Engineer: The binder covers a surface of strands, loops and a short helical stretch on a DUF4440 domain-containing protein from Thermosporothrix.

The target sequence is MENVATIDEQAIRSLYQQLIDAWNNGDGQAYGAVFTEDASYVDVTGTNTQGRHAISASHQHMFQTFLKGSQLVATITSIRFLRPDVALLHVLGNTLLPGQTELAPDRATMETAIAVKEQGKWLFAALQNTRIMQMPPRQ

The starting design, a 94-residue minibinder, is MSVADRLQELIDELVELGNSDATEEEMEKFAKKAKKFLDKNKKEVEDSKFRSLMKWAIAGSARHTKNAMIKFYDKAEAKEAKEIVVAIKQIVFV

This is the structural model for those sequences.
Amino acid sequence: MENVATIDEQAIRSLYQQLIDAWNNGDGQAYGAVFTEDASYVDVTGTNTQGRHAISASHQHMFQTFLKGSQLVATITSIRFLRPDVALLHVLGNTLLPGQTELAPDRATMETAIAVKEQGKWLFAALQNTRIMQMPPRQ
Amino acid sequence: MSVADRLQELIDELVELGNSDATEEEMEKFAKKAKKFLDKNKKEVEDSKFRSLMKWAIAGSARHTKNAMIKFYDKAEAKEAKEIVVAIKQIVFV
């Protein structure tokens, strides 16, 4: 037995895979294409990049510089439908740099994303990335 | 002085240069100093625990630090100066 939520869940997982593929190909335009035109992207520094075009351009620059040759390794840990056409995701992420075969704890992130269905197509309207950090000793 | 303390001093200097009317000569001099430091301490600065410490150390100023690095990168003409910004970003932001 299948239901509509399973089909929409598969579409959202496919959308996130497109994001991963764009990252792994170093393709900023393909990366931005998974977002709505007016999407907000908040990175681990708290910087909000507003709009699909700006998200594409900023990621293209990163893929040409300090993320060059990197691979995004990500696991969707939850998908919760707030409405039939609005979903909340959490994604556990990490980045492999060129020549590395094991994930490093300092690169671990928890990502929150909002996906919306517009005219039958799922896109990310918002994404916020949070670095998973250990608190140091207070002294 | 620990390697982490020294890298923090370099990051602070990078931020000051990024936010100032730094000359190309000043930015190249910084890049040489920073490159020598990173090369000398390569194994330590590549260690995951060290990188976690640095990411924690700059967490409260991360957006300010990132913006200053962008300014430094954009105004530096020398490839070596741009590359040092990329190397430091990889340690503390990736």

Analyst: All structures and binding effects here are computed, with none measured in a laboratory. Mutations are always in the binder, and each step is compared with the parent sequence, the best design so far.

Engineer: The first step is V86→L with K89→N, in helix 5. Both old residues lie against target F66, and V86 also touches target T65. Does this mature affinity?

Analyst: Yes, predicted affinity improves, and this becomes the parent sequence. Both new residues still meet target F66, joined by binder I70 and Y73, though binder K66 loses its salt bridge to target D43. Closer packing around that ring may explain the gain.

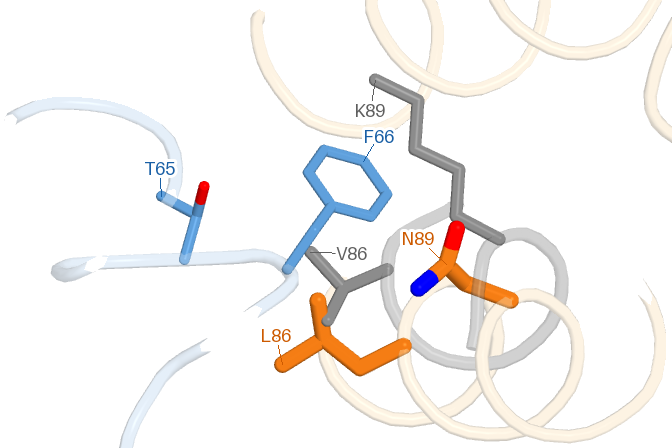
V86→L and K89→N beside target T65 and F66, with old side chains gray, new ones orange and target residues blue. Here and below, any dashes link polar atoms that lie close in one sampled model; a bond that most other predictions lack is treated as absent in the text.

Engineer: Next are W56→K and Y73→A. W56 rests on target M133, M135 and P136, and Y73 on target T65 and F66. Is binding better?

Analyst: It is predicted to be far worse, with no reliable bound arrangement. Removing aromatic rings from separate patches probably costs too much nonpolar contact, though either mutation could dominate.

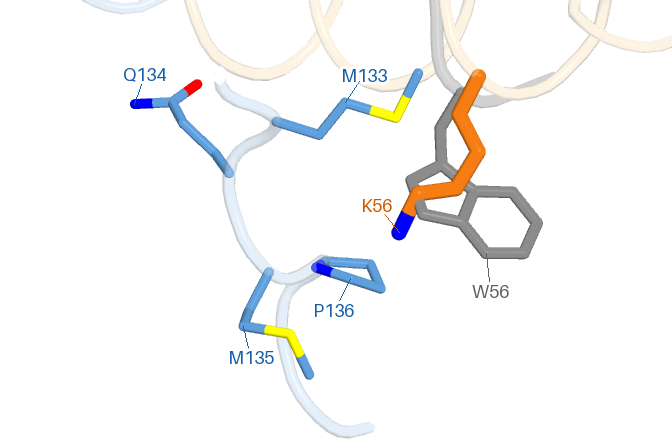
W56→K near target M133, Q134, M135 and P136.

Engineer: A59, in helix 3, only grazes target M133. If the parent sequence acquires A59→V, which way does binding move?

Analyst: Probably nowhere; the prediction stays flat. Valine fits against target M133, but binder V94 loses a backbone hydrogen bond to target R131, perhaps offsetting that. Alanine stays.

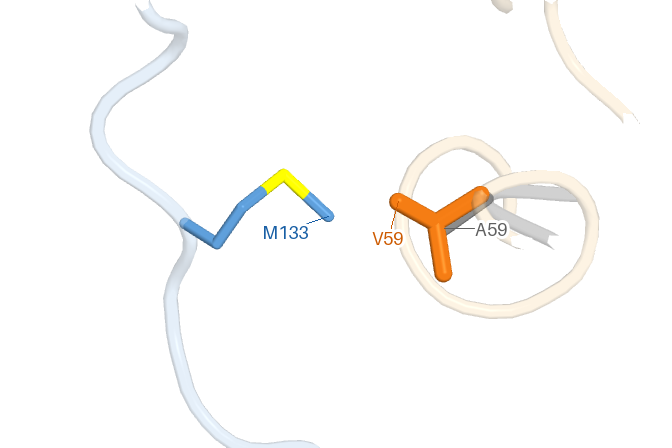
A59→V beside target M133.

Engineer: D74 in helix 4 just brushes target H61, and Q90 in helix 5 lies on target L97. Gain, loss or no change from D74→E with Q90→R?

Analyst: No predicted change, so neither is kept. The longer glutamate hydrogen-bonds to target H61, and arginine still covers target L97. Competition from water may leave the new bond worth little.

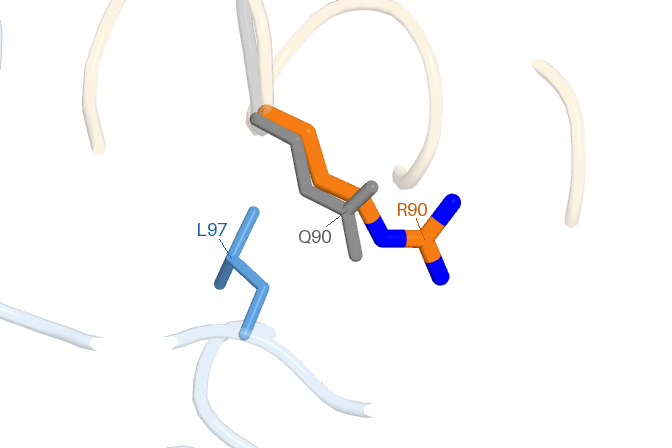
Q90→R beside target L97.

Engineer: L86 sits against target F66. What does the reversion L86→V do to affinity?

Analyst: It raises predicted affinity, giving a new parent sequence. Valine keeps that contact, while binder A62, K66 and D74 engage target T45, M62 and H61, respectively. The smaller side chain may let helix 4 settle better. Only K89→N now differs from the start, so it appears responsible for the earlier gain.

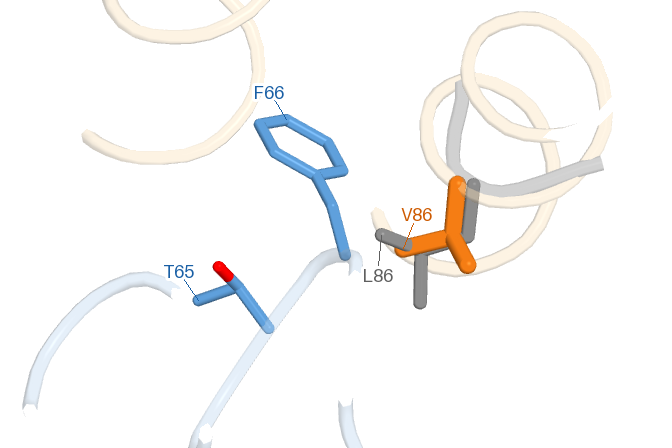
L86→V near target T65 and F66.

Engineer: W56 touches target M133, Q134 and P136 and hydrogen-bonds to the Q134 backbone. I70, in helix 4, meets target F66. Would W56→E with I70→W count as affinity maturation?

Analyst: No, modelled affinity erodes. Glutamate finds no lasting partner. W70 spreads over target H61, T65 and F66, but binder Y73 leaves target F66 and binder D74 loses its hydrogen bond. The missing ring at 56, crowding at 70, or both could be responsible.

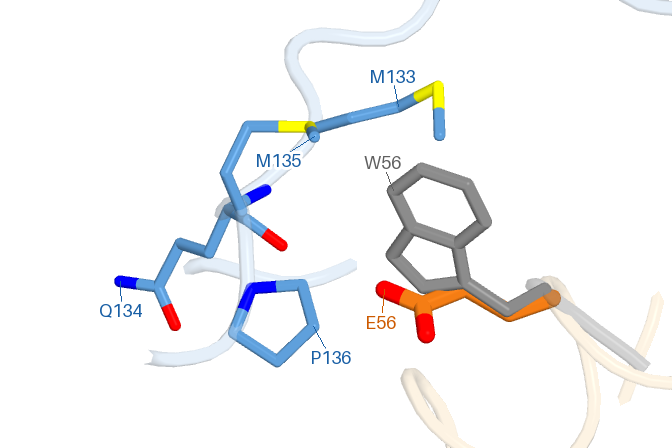
W56→E near target M133, Q134, M135 and P136.

Engineer: K49 in helix 3 has no stable target contact, and V86 touches target F66. Is binding better after K49→L with V86→I?

Analyst: No, it is predicted to be worse. Leucine only skims target Q134 and P137, and isoleucine stays on target F66. The contacts don't explain the loss, although leucine also fared worse than valine at 86, suggesting limited room.

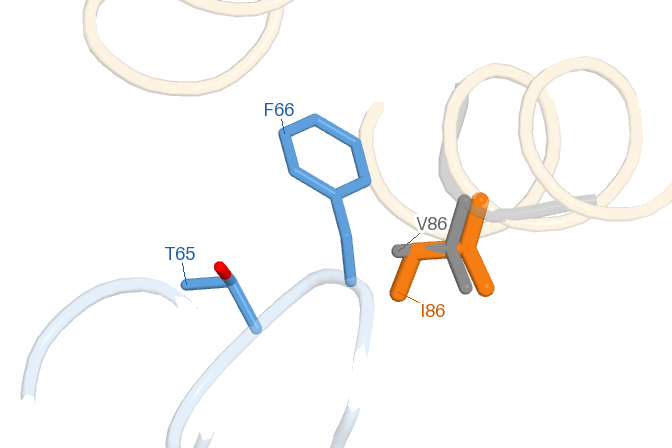
V86→I near target T65 and F66.

Engineer: In helix 5, N89 touches target F66, while F93 lies on target T45 and makes a backbone hydrogen bond to target R131. Where would binding go with N89→F and F93→I?

Analyst: Upward, the prediction says, and both enter the parent sequence. F89 covers target M62 as well as F66. I93 gives up target T45 but keeps the backbone bond, and binder Q90 and V94 add backbone bonds to target R107 and R131, respectively. An aromatic ring plausibly suits the nonpolar pair, but the credit cannot be divided between the mutations.

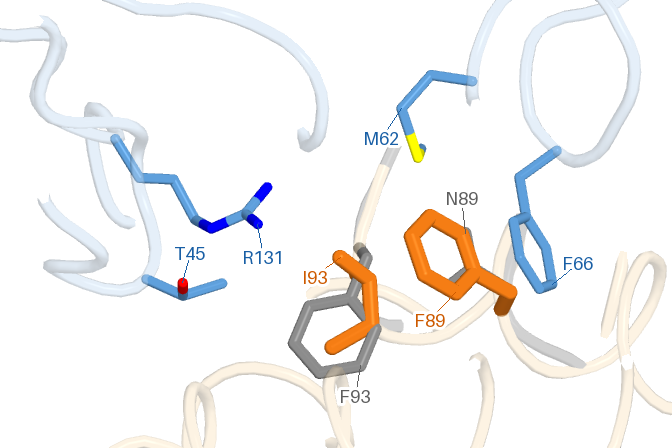
N89→F and F93→I with target T45, M62, F66 and R131.

Engineer: D74 hydrogen-bonds to target H61, and F89 spans target M62 and F66. Gain, loss or no change from D74→E with F89→L?

Analyst: A predicted loss. Glutamate preserves the hydrogen bond, while leucine keeps target F66 but falls short of M62. Since D74→E appeared in a neutral step earlier, losing the ring is the likelier cause.

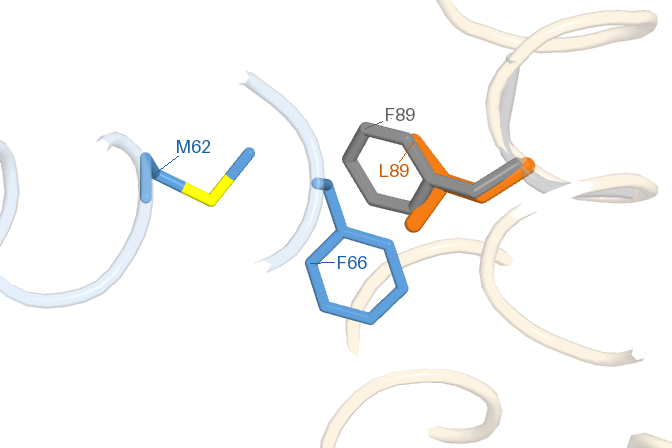
F89→L beside target M62 and F66.

Engineer: R63 in helix 4 lies on target T47. Q90 touches target L97, hydrogen-bonds to the target's F66 backbone, and bonds through its own backbone to target R107. What do R63→Q and Q90→K do to affinity?

Analyst: Nothing meaningful in the prediction, so neither is kept. Q63 touches target T45 and hydrogen-bonds to T47. K90 retains target L97 and R107 but drops the bond to F66. These small exchanges may cancel out.

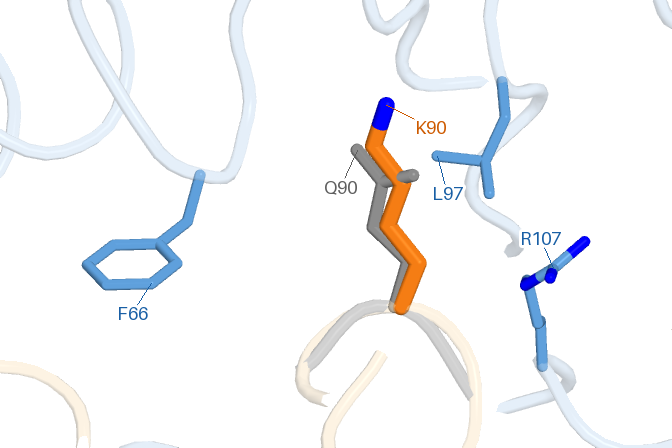
Q90→K with target F66, L97 and R107.

Engineer: S48, in helix 3, hydrogen-bonds to both the side chain and backbone of target D106. Does S48→Y mature affinity?

Analyst: No, computed affinity stays flat, and serine remains. Tyrosine lies across target P105 and D106, so packing seems to compensate for the lost hydrogen bonds.

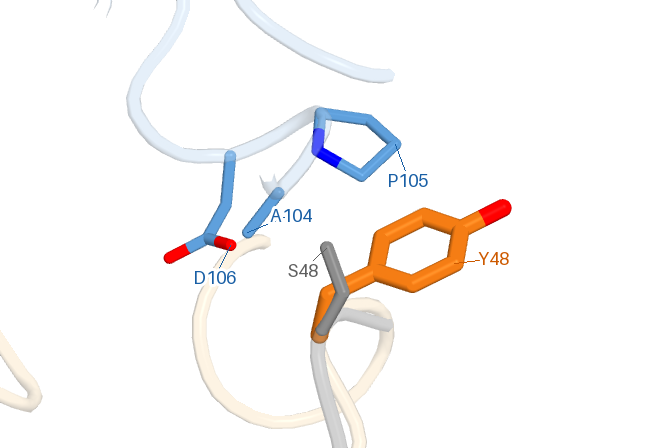
S48→Y near target A104, P105 and D106.

Engineer: R51 in helix 3 forms a salt bridge with target D106 and lies against target R107, despite their like charge. F89 covers target M62 and F66. Is binding better after R51→E with F89→D?

Analyst: No, the prediction is far worse, and no dependable complex emerges. One acid would face target D106 and the other a nonpolar patch, so both placements look unfavorable.

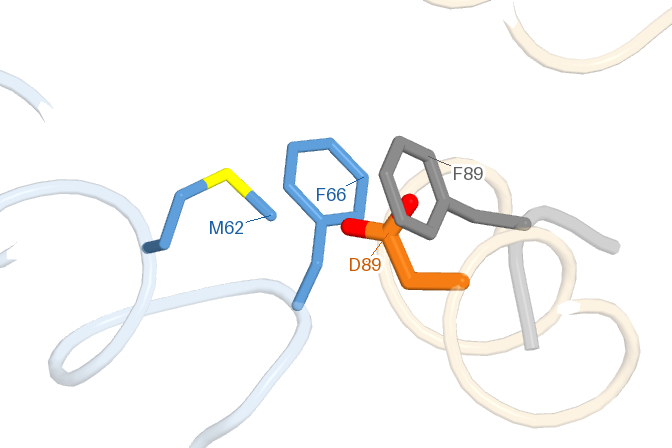
F89→D, laid onto the earlier design's pose, beside target M62 and F66.

Engineer: Q90 still contacts target F66, L97 and R107. Which way would Q90→E move binding?

Analyst: Probably nowhere, as modelled, so glutamine stays. Glutamate keeps only the packing on target L97, suggesting that the hydrogen bonds at this position contribute little.

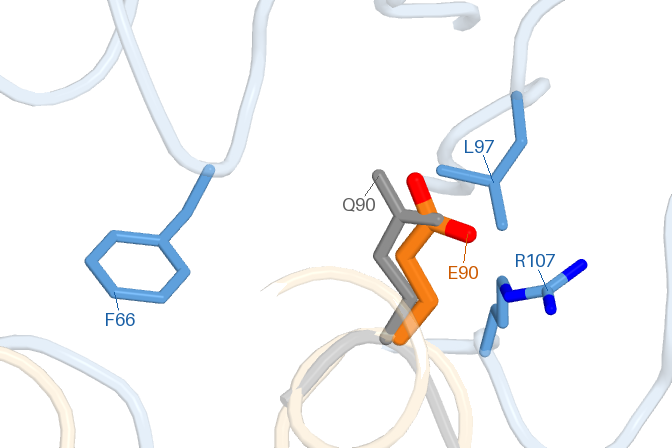
Q90→E with target F66, L97 and R107.

Engineer: K55 in helix 3 makes a salt bridge and a hydrogen bond with target D106, lies on target R131, and is near the positive charges of both R131 and R107. A62 in helix 4 touches target T45. Gain, loss or no change from K55→E with A62→S?

Analyst: A large predicted loss. E55 forms salt bridges with both target arginines but abandons D106, and binder S48 loses its bond to that residue's backbone. S62 stays on target T45. Anchoring target D106 seems more valuable than pairing with the arginines, though the serine could share the blame.

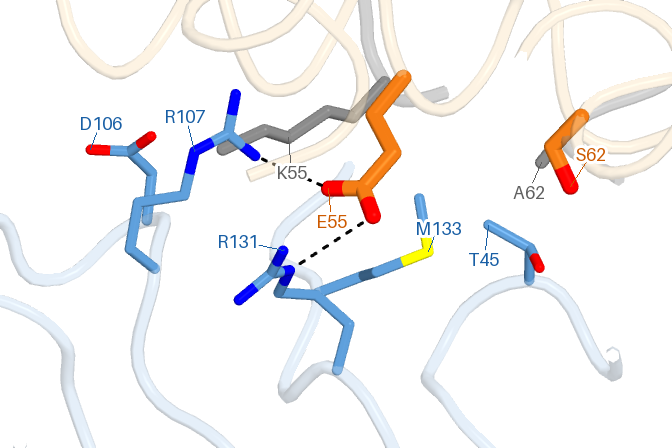
K55→E and A62→S with target T45, D106, R107, R131 and M133.

Engineer: With R51 paired to target D106 and F89 on target M62 and F66, what do R51→A and F89→Q do to affinity?

Analyst: They lower predicted affinity sharply, leaving no trustworthy pose. This time no acid is introduced, so simply removing these contacts appears enough. Earlier designs held a pose with polar residues at 89, which hints that R51 matters, but it is not tested alone.

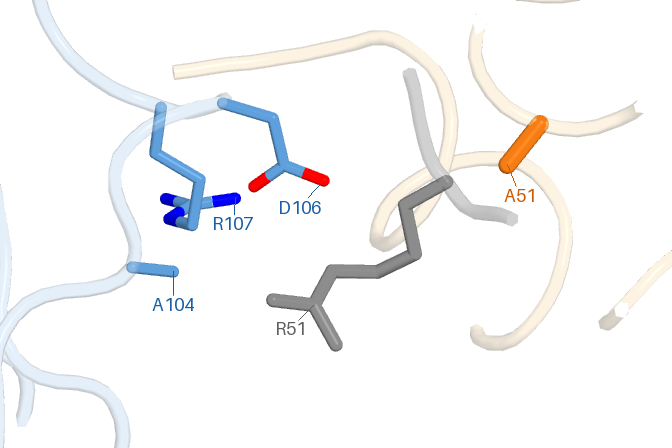
R51→A near target A104, D106 and R107.

Engineer: R63 rests on target T47. Is R63→N an affinity-maturing mutation?

Analyst: No, expected affinity is level, and arginine stays. Like glutamine, asparagine touches target T45 and hydrogen-bonds to T47. These threonines seem to accommodate several polar partners equally well.

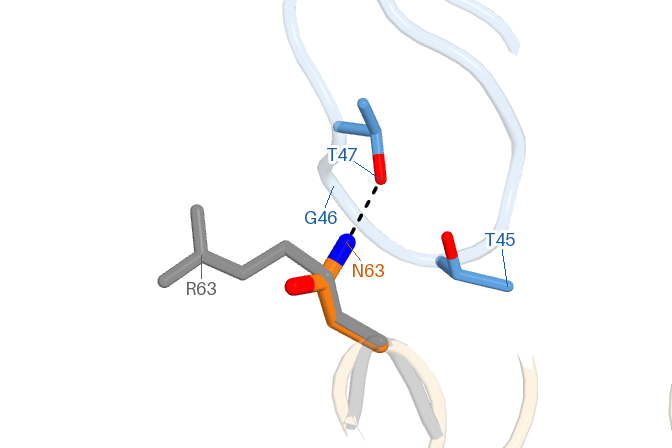
R63→N beside target T45, G46 and T47.

Engineer: Q90 lies on target L97, with hydrogen bonds to target F66 and R107. Is binding better after Q90→R alone?

Analyst: Not better; the prediction is unchanged, and the parent sequence stands. Arginine bonds to the backbone of target F66 and K68 and keeps L97, but loses R107. Every residue tried here touches target L97, which may matter more than charge.

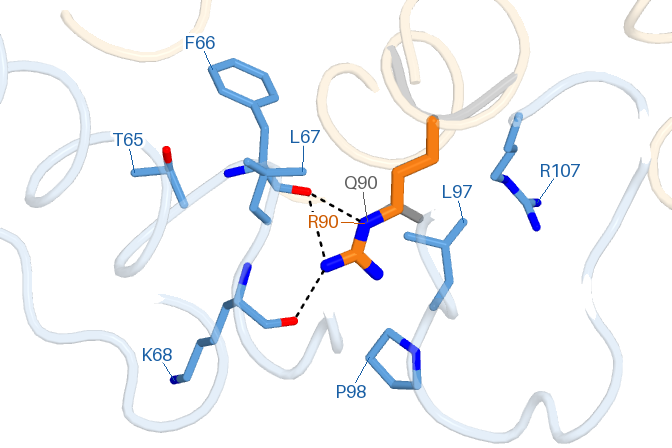
Q90→R with target T65, F66, L67, K68, L97, P98 and R107.

Engineer: Which design comes out best overall?

Analyst: The one carrying K89→F and F93→I relative to the start, with valine restored at 86. It is predicted to bind far better than the starting design, with a confidently modelled interface.

Its sequence is MSVADRLQELIDELVELGNSDATEEEMEKFAKKAKKFLDKNKKEVEDSKFRSLMKWAIAGSARHTKNAMIKFYDKAEAKEAKEIVVAIFQIVIV

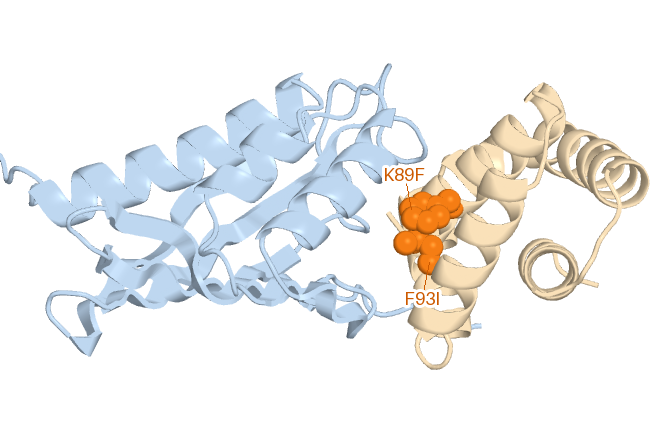
The final complex, with the target pale blue, the binder pale orange and side chains that differ from the start as orange spheres.

Engineer: What does this target want from a binder?

Analyst: The predictions favor a nonpolar cradle for target F66, built from binder I70, Y73, V85, V86 and F89. Valine does best at 86, and phenylalanine at 89 also reaches target M62. They favor positive side chains at binder 51 and 55 for target D106, and tryptophan at 56 against the target's M133 to P136 loop. Binder I93 and V94 hold target R131 through their backbones. Binder positions 48, 59, 63 and 90 tolerate the substitutions tried, without predicted benefit.

The predictions argue against acids facing target D106, stripping the rings from binder 56, 73 or 89, and extra bulk at 86 or possibly 70. Most of those warnings come from paired mutations, so the blame on any single position remains an inference.